# Fitting a minibinder to an archaeal exosome protein

The surface this binder covers is mostly β-sheet, where arginines and glutamates lie among hydrophobic side chains, with loops and a short stretch of helix at the rim. It belongs to an archaeal exosome protein, and the 68-residue minibinder meets it with a helix, two strands and their neighbouring loops. Every structure and binding effect here is computed, not measured.

Target sequence: MDVKKIGSVFTSAEIELIVHATESLDKLIDALGSTLGVRSSILTREVLTGHHGNEIILLKGGVVGDDARNLADRLMGSLSSEDILRIYRDFDLYTDNRSSFYIRISKQEMVKGRIRLSQSDAVRIRLRLAKRMHKASLEALRSALVG

Starting binder: SLRERVVAIFRRAAGDPEFRRLVYQHLPDLNVMFSEEPGEEGASVFVNLNSDEETRRAARVAEAAGYS

Computed backbone of the complex, before any changes:
């Protein structure tokens, strides 16, 4: 399986991110569209109060079918070779070993038009596989990352 | 270990909307994502705690939410 076509194995995708009061919601929504193809119309907002009384926004969305495949293809196709190798080496940290693959990308890099892995303050993405994963299927997915 | 216990708590509490809200409010920086599962499971959580500090913070939030 070619990494450029890895999206064909996924049937749904979920996205979420926390938007802090100091960040531009509009810039983040626009960047989701321009980098991942996520339409603003599928996003929902929930206003929460942080533990210091500050306002934060939980921004969430989900897509299925062709939209999920397109999101996965754009995500995996945009990650740098360095980030792909990081996922490959630490693969067990990105999967629940069932049906889901979890990727976190930098909000700040996304606003600049780049897709880069991040461990904190990230856009959190769940990609769900079409069938229950067997261990061999996970190994095949991992192998596809490096061609 | 404390990490394993905290992860188990998060999995048990994953379907509780109040728990989810407290996690988002107090632990927005942690590697946690709540999701809905199709079928009978209802809800799930992916959680990866990368340090003792993160684990203790997560444990305190779980305790404040009434889980142990």
């Amino acid at each position: 399986m070619d990494v450029k076509k890895i999206g064909s194995v996924f049937t749904s995708a979920e996205i979420e991110l926390i938007v802090h009061a100091t960040e531009s919601l509009d810039k983040l929504i626009d960047a989701l569209g321009s980098t991942l193809g996520v339409r603003s119309s599928i996003l929902t907002r929930e206003v929460l109060t942080g533990h210091h009384g500050n306002e934060i926004i939980l921004l969430k969305g989900g897509v299925v079918g062709d939209d999920a495949r397109n999101l996965a293809d754009r995500l995996m196709g945009s990650l740098s070779s360095e980030d792909i190798l990081r996922i490959y080496r630490d693969f067990d940290l990105y999967t629940d070993n069932r049906s889901s693959f979890y990727i976190r990308i930098s909000k700040q890099e996304m606003v600049k038009g780049r897709i880069r892995l991040s461990q904190s303050d990230a856009v959190r993405i769940r990609l769900r596989l079409a069938k229950r994963m067997h261990k061999a299927s996970l190994e095949a997915l991992r192998s596809a990352l490096v061609g | 270990s404390l990490r394993e216990r905290v992860v188990a708590i998060f999995r048990r509490a994953a379907g509780d909307p109040e728990f989810r809200r407290l996690v988002y409010q107090h632990l927005p920086d942690l590697n946690v994502m709540f999701s809905e599962e199709p079928g009978e499971e209802g809800a799930s959580v992916f959680v990866n705690l990368n340090s003792d500090e993160e684990t203790r913070r997560a444990a305190r939030v779980a305790e404040a939410a009434g889980y142990s």

Each mutant is built on the best design so far and compared with it.

## The binder's first strand and the helix before it

What is the expected effect of Val32→Glu on binding? Prediction: weaker binding. Val32 hydrogen-bonds through its backbone to the target's Arg124, while the mutant has no reliable modelled pose. Valine suits a strand better than glutamate, which may matter here.

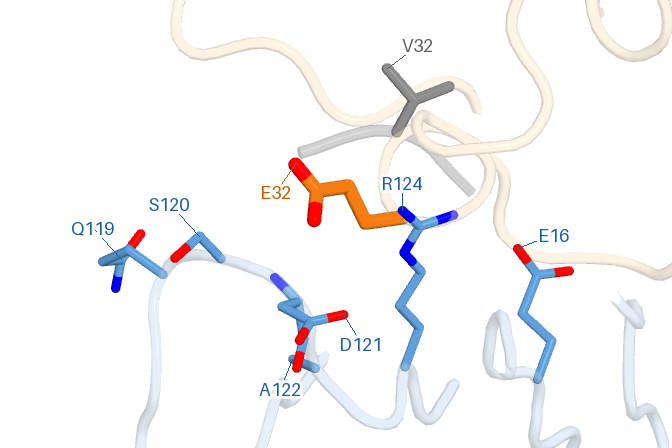
Val32→Glu laid onto the earlier pose near target Glu16 and Arg124, with the old side chain gray, the new one orange and target residues blue. Here and below, any dashes link polar atoms that lie close in one sampled model; the text follows the consensus of the predictions, so the two can differ.

True or false: Asn31→Tyr would beat the best design so far. Prediction: false, it does worse. Asn31 lies against the target's Arg104 and hydrogen-bonds to it. The tyrosine mutant cannot be placed with confidence, so the cause is uncertain.

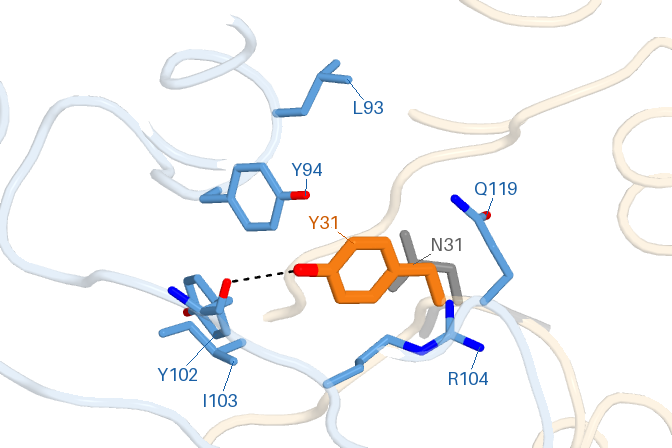
Asn31→Tyr near target Tyr102 and Arg104.

Does Tyr24→Lys favour binding or disfavour it? Prediction: it disfavours it. Tyr24 hydrogen-bonds to the target's Glu16 and rests on its Leu48 and Leu58. The mutant's pose is uncertain, but flexible, charged lysine is probably a poor cover for leucines.

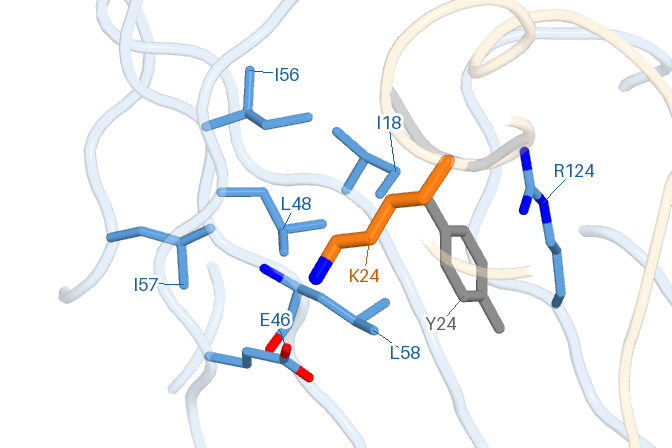
Tyr24→Lys laid onto the earlier pose near target Ile18, Leu48 and Leu58.

## The helical rim and the arginine patch

What should Asn48→Gln do to binding? Prediction: strengthen it greatly. The binder's Asn48 only grazes the target's Leu93, whereas glutamine, one methylene longer, settles against it. That reach seems to outweigh a lost salt bridge between binder Glu41 and target Arg98. Gln48 is carried forward.

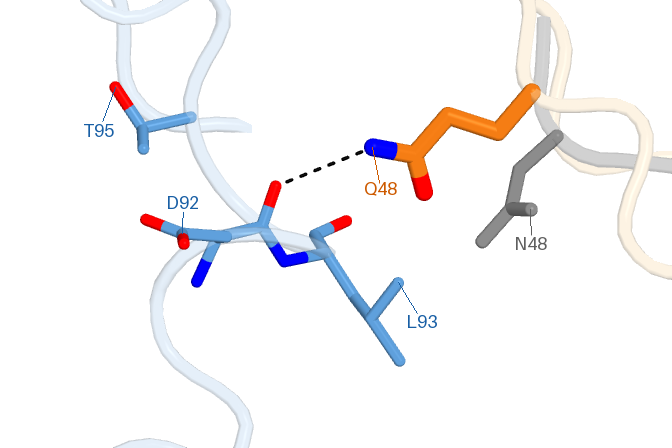
Asn48→Gln beside target Asp92, Leu93 and Thr95.

True or false: Ser35→Asp would outperform the best design so far. Prediction: true. Serine hydrogen-bonds to the target's Glu14 and Arg126. Aspartate gives up those bonds but still leans on Arg126 and pairs with target Arg128, so negative charge appears to suit this patch. Elsewhere, binder Asp29 gains contacts, while binder Glu37 loses its salt bridge to Arg126. Asp35 stays.

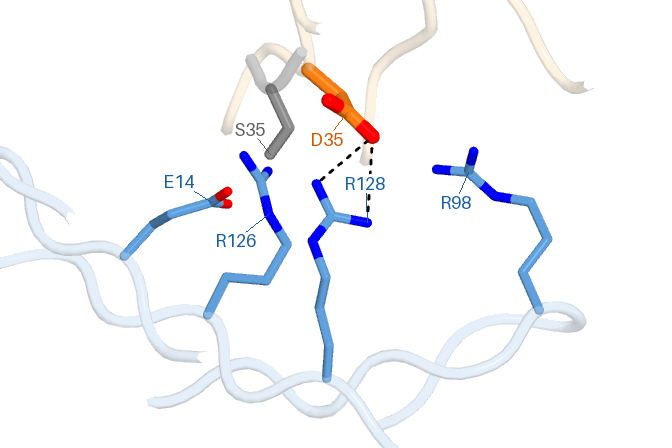
Ser35→Asp among target Glu14, Arg126 and Arg128.

## The binder's loops and first strand

Does Leu30→Val help binding or hinder it? Prediction: it hinders it. Both residues make the same backbone hydrogen bond to the target's Arg124, so the contacts do not explain the loss.

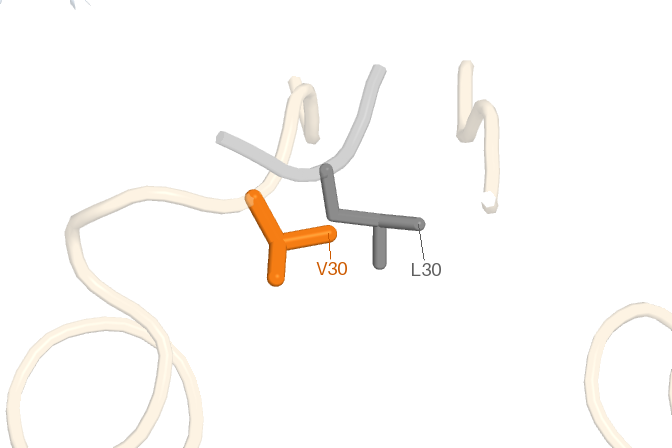
Leu30→Val, with no target residue near enough to draw.

What effect is expected from Tyr67→Phe? Prediction: essentially none. Neither ring makes lasting contact with the target, so the hydroxyl has no evident job at the interface. Tyr67 remains.

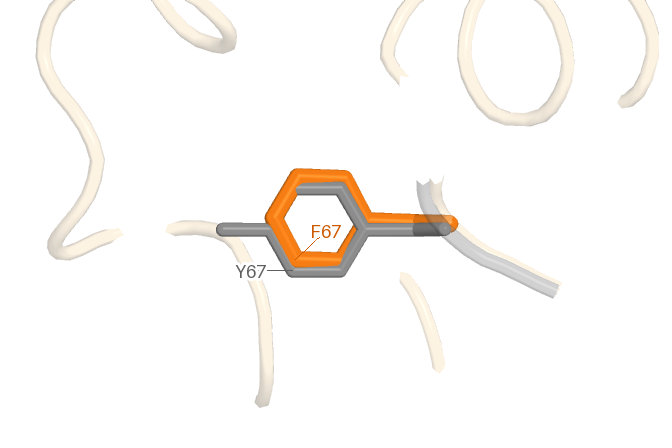
Tyr67→Phe, with no target residue within drawing range.

True or false: Asp35→Glu would come out ahead. Prediction: false, the two roughly tie. Aspartate rests on the target's Arg126 and pairs with its Arg128; glutamate forms salt bridges with both. Charge seems to matter more than length, and Asp35 is retained.

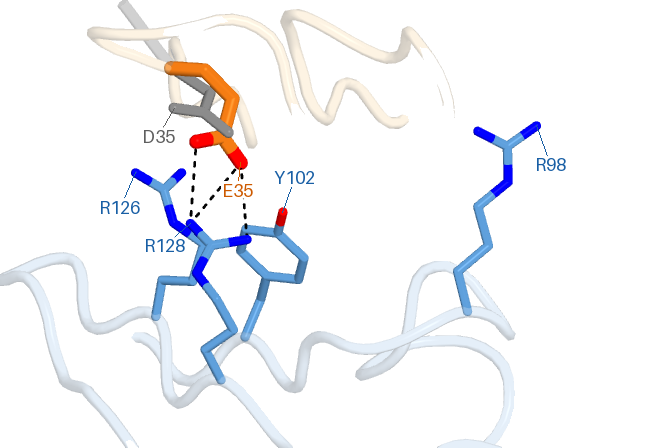
Asp35→Glu beside target Arg126 and Arg128.

Does Met33→Tyr favour binding or disfavour it? Prediction: it strongly disfavours it. Methionine spreads across the target's sheet, touching Glu14, Ile15, Glu16, Tyr102, Arg124, Ile125 and Arg126. Tyrosine reaches the target's Arg104 and Ile103 backbone but abandons Glu14 through Glu16, and Arg126. A rigid ring probably cannot follow this surface as a flexible chain does.

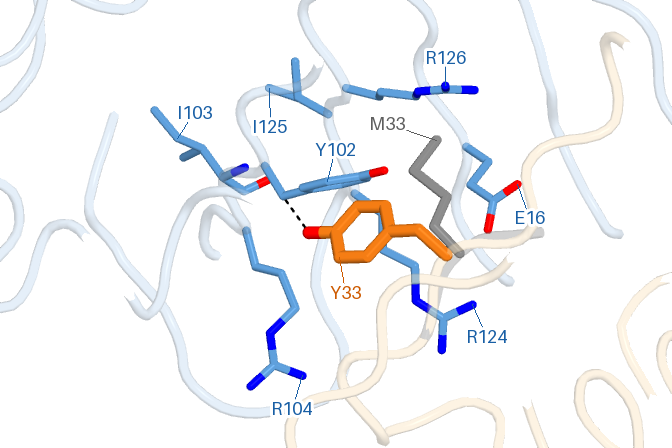
Met33→Tyr among target Glu16, Tyr102, Arg104, Arg124 and Arg126.

## Around the target's Leu93 and Arg104

How should Gln48→Arg affect binding? Prediction: it weakens it sharply. In the best design so far, glutamine both touches the target's Leu93 and hydrogen-bonds to its backbone. Arginine trades this for a bond to the target's Thr95 backbone, though that swap alone may not account for the drop.

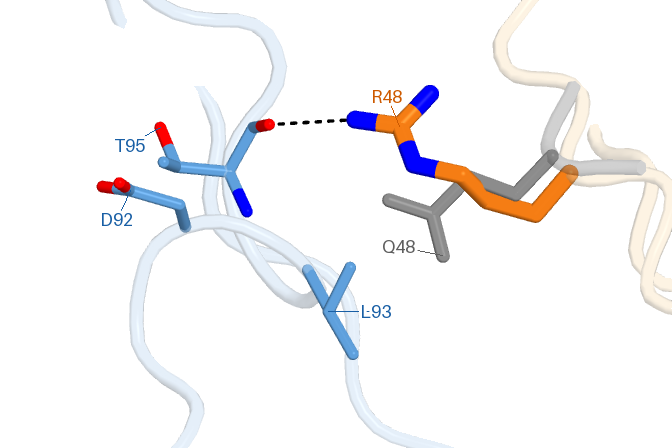
Gln48→Arg near target Leu93 and Thr95.

True or false: Asn31→Glu would do better than the best design so far. Prediction: false, it underperforms. Like asparagine, glutamate lies against the target's Arg104, and it adds a salt bridge there and contact with target Gln119. However, binder Asp29 loses its hold on target Arg104 and Ser120 and sits near the like-charged target Asp121. The new ion pair may come at its neighbour's expense.

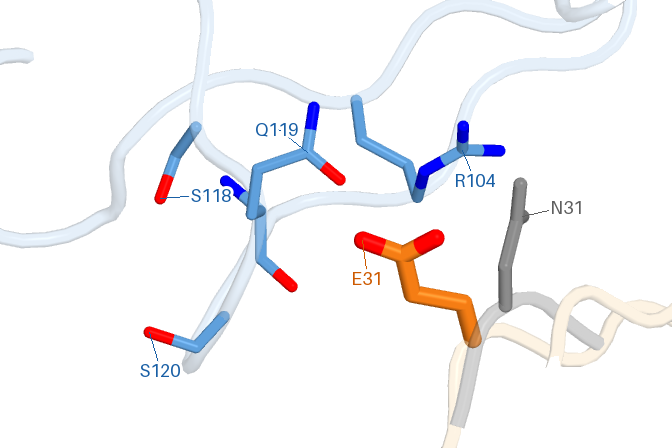
Asn31→Glu beside target Arg104, Gln119 and Ser120.

## The hydrophobic patch and the strand's flanks

Is Tyr24→His good or bad for binding? Prediction: very bad. Histidine still covers the target's Leu48 and Leu58 but loses its Ile18 and the hydrogen bond to its Glu16. Binder Asp29 loses contacts too. Taken with lysine, this suggests the site needs tyrosine's long ring and hydroxyl.

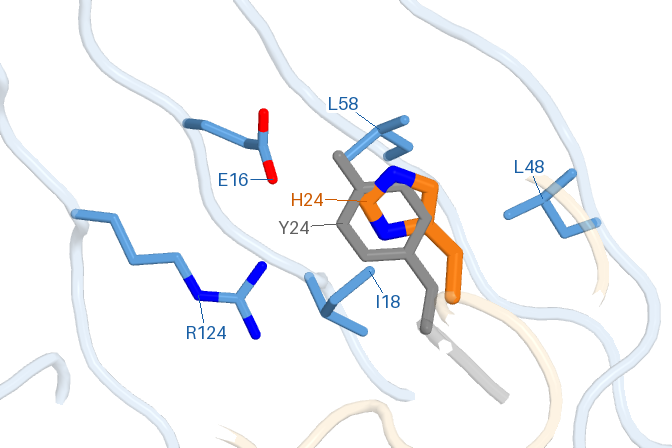
Tyr24→His near target Glu16, Ile18, Leu48 and Leu58.

What is Pro28→Ser expected to do? Prediction: greatly diminish binding. Serine keeps proline's backbone bond to the target's Arg124 and even touches its Ile18. Yet binder Arg21, Gln25 and Asp29 each lose a contact, so proline's stiffness may hold this region in shape.

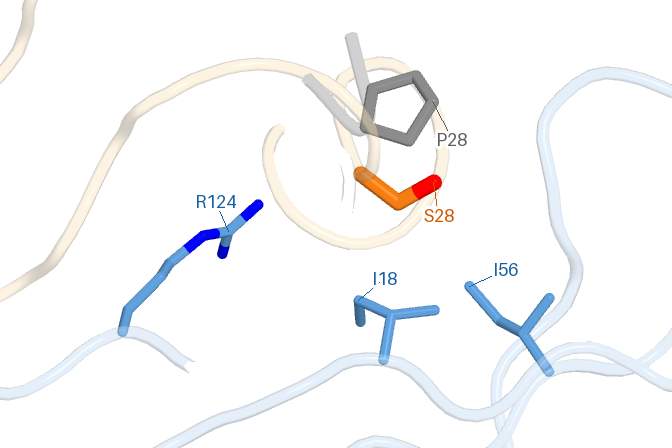
Pro28→Ser near target Ile18, Ile56 and Arg124.

True or false: Phe34→Met would improve on the best design so far. Prediction: false, it falls short. Phe34 makes a backbone hydrogen bond to the target's Arg126; methionine loses it and merely brushes target Glu16. The ring may help position the binder's strand.

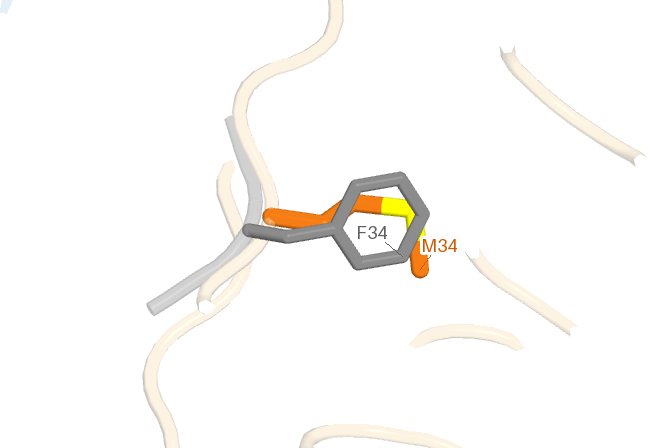
Phe34→Met, with no target residue close enough to show.

Does Glu36→Asp favour binding or disfavour it? Prediction: it favours it. Glutamate forms a salt bridge with the target's Lys60, while the shorter aspartate has no lasting target contact. Neighbouring binder Asp35 gains a salt bridge to target Arg126, but other contacts vanish, so the gain is only partly explained. Asp36 is carried forward.

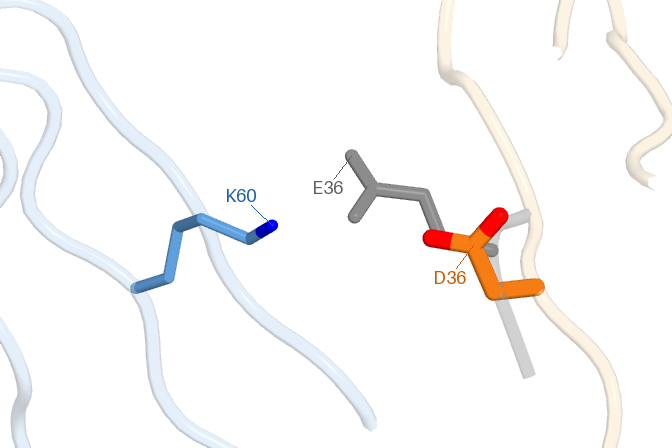
Glu36→Asp near target Lys60.

## The target's Arg104 and helical rim

With Asp36 in place, what should Asn31→Tyr do? Prediction: weaken binding. Tyrosine still lies against the target's Arg104 but hydrogen-bonds to the target's Tyr102 backbone instead, and binder Gln48 slips off target Leu93. Since glutamate also fares worse, a compact, neutral side chain seems to fit best.

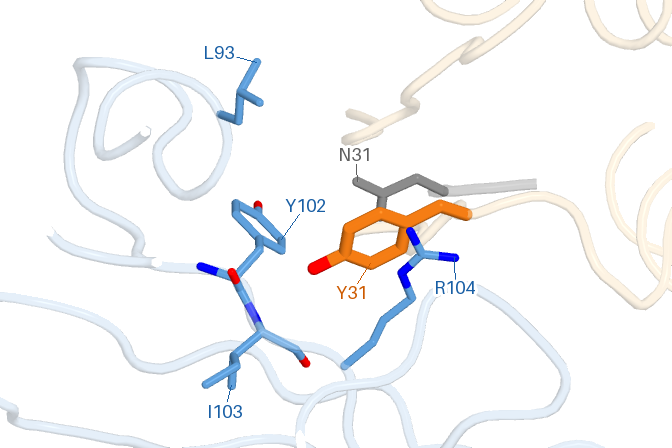
Asn31→Tyr near target Leu93, Tyr102 and Arg104.

True or false: on this background, Gln48→Arg would beat the best design so far. Prediction: false, they are about level. Arginine again leaves the target's Leu93, but now hydrogen-bonds to the backbones of both target Asp92 and Thr95, which may compensate. The same mutation can evidently fare differently in near-identical designs. Gln48 remains.

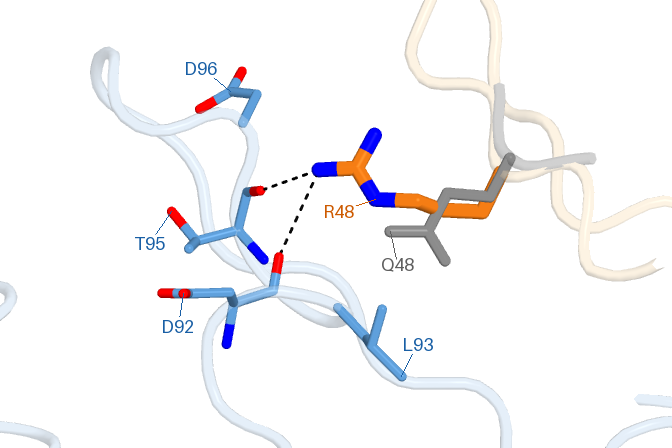
Gln48→Arg near target Asp92, Leu93 and Thr95.

Does Gln48→Gly help binding or hinder it? Prediction: it hinders it badly. Glycine loses both the packing and the hydrogen bond at the target's Leu93, and binder Phe46 leaves target Asp96. This position appears to need a side chain long enough to engage the rim.

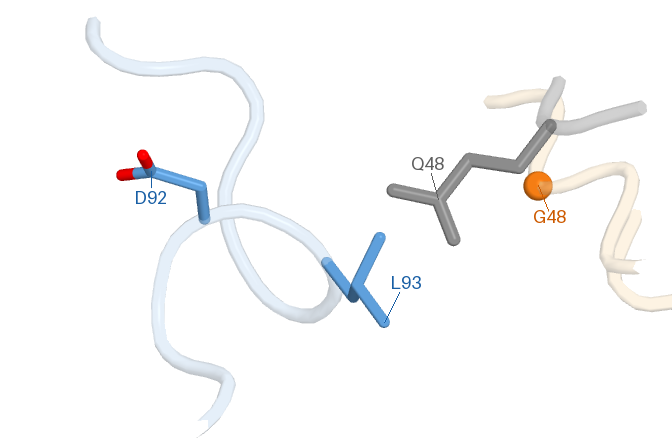
Gln48→Gly near target Asp92 and Leu93.

## The whole interface

The best design overall carries Ser35→Asp/Glu36→Asp/Asn48→Gln. It is predicted to bind far better than the start, with a confidently modelled interface.

Final binder: SLRERVVAIFRRAAGDPEFRRLVYQHLPDLNVMFDDEPGEEGASVFVQLNSDEETRRAARVAEAAGYS

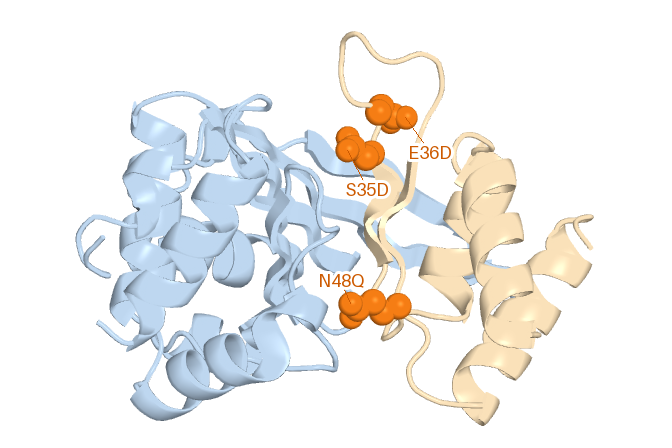
The final complex, with the target pale blue, the binder pale orange and side chains that differ from the start as orange spheres.

## What this target wants

The predictions favour a binder whose backbone, from Pro28 to Phe34, hydrogen-bonds to the target's Arg124 and Arg126. Flexible Met33 spreads over the sheet, while Tyr24 covers the target's Ile18, Leu48 and Leu58 and bonds to its Glu16.

Around that core, they favour an acidic side chain at binder position 35, facing the target's Arg126 and Arg128, and the shorter aspartate at 36. Compact Asn31 suits the target's Arg104, and Gln48 offers both packing and a hydrogen bond at the target's Leu93.

In the binder, the predictions argue against a bulky ring at 31 or 33, glutamate at 31 or 32, lysine or histidine at 24, and a short side chain at 48, where arginine at best ties. Pro28, Leu30 and Phe34 are best kept, even though they meet the target mainly through their backbones. An added salt bridge is no guarantee of better predicted binding, so judge each mutation by what happens to its neighbours too.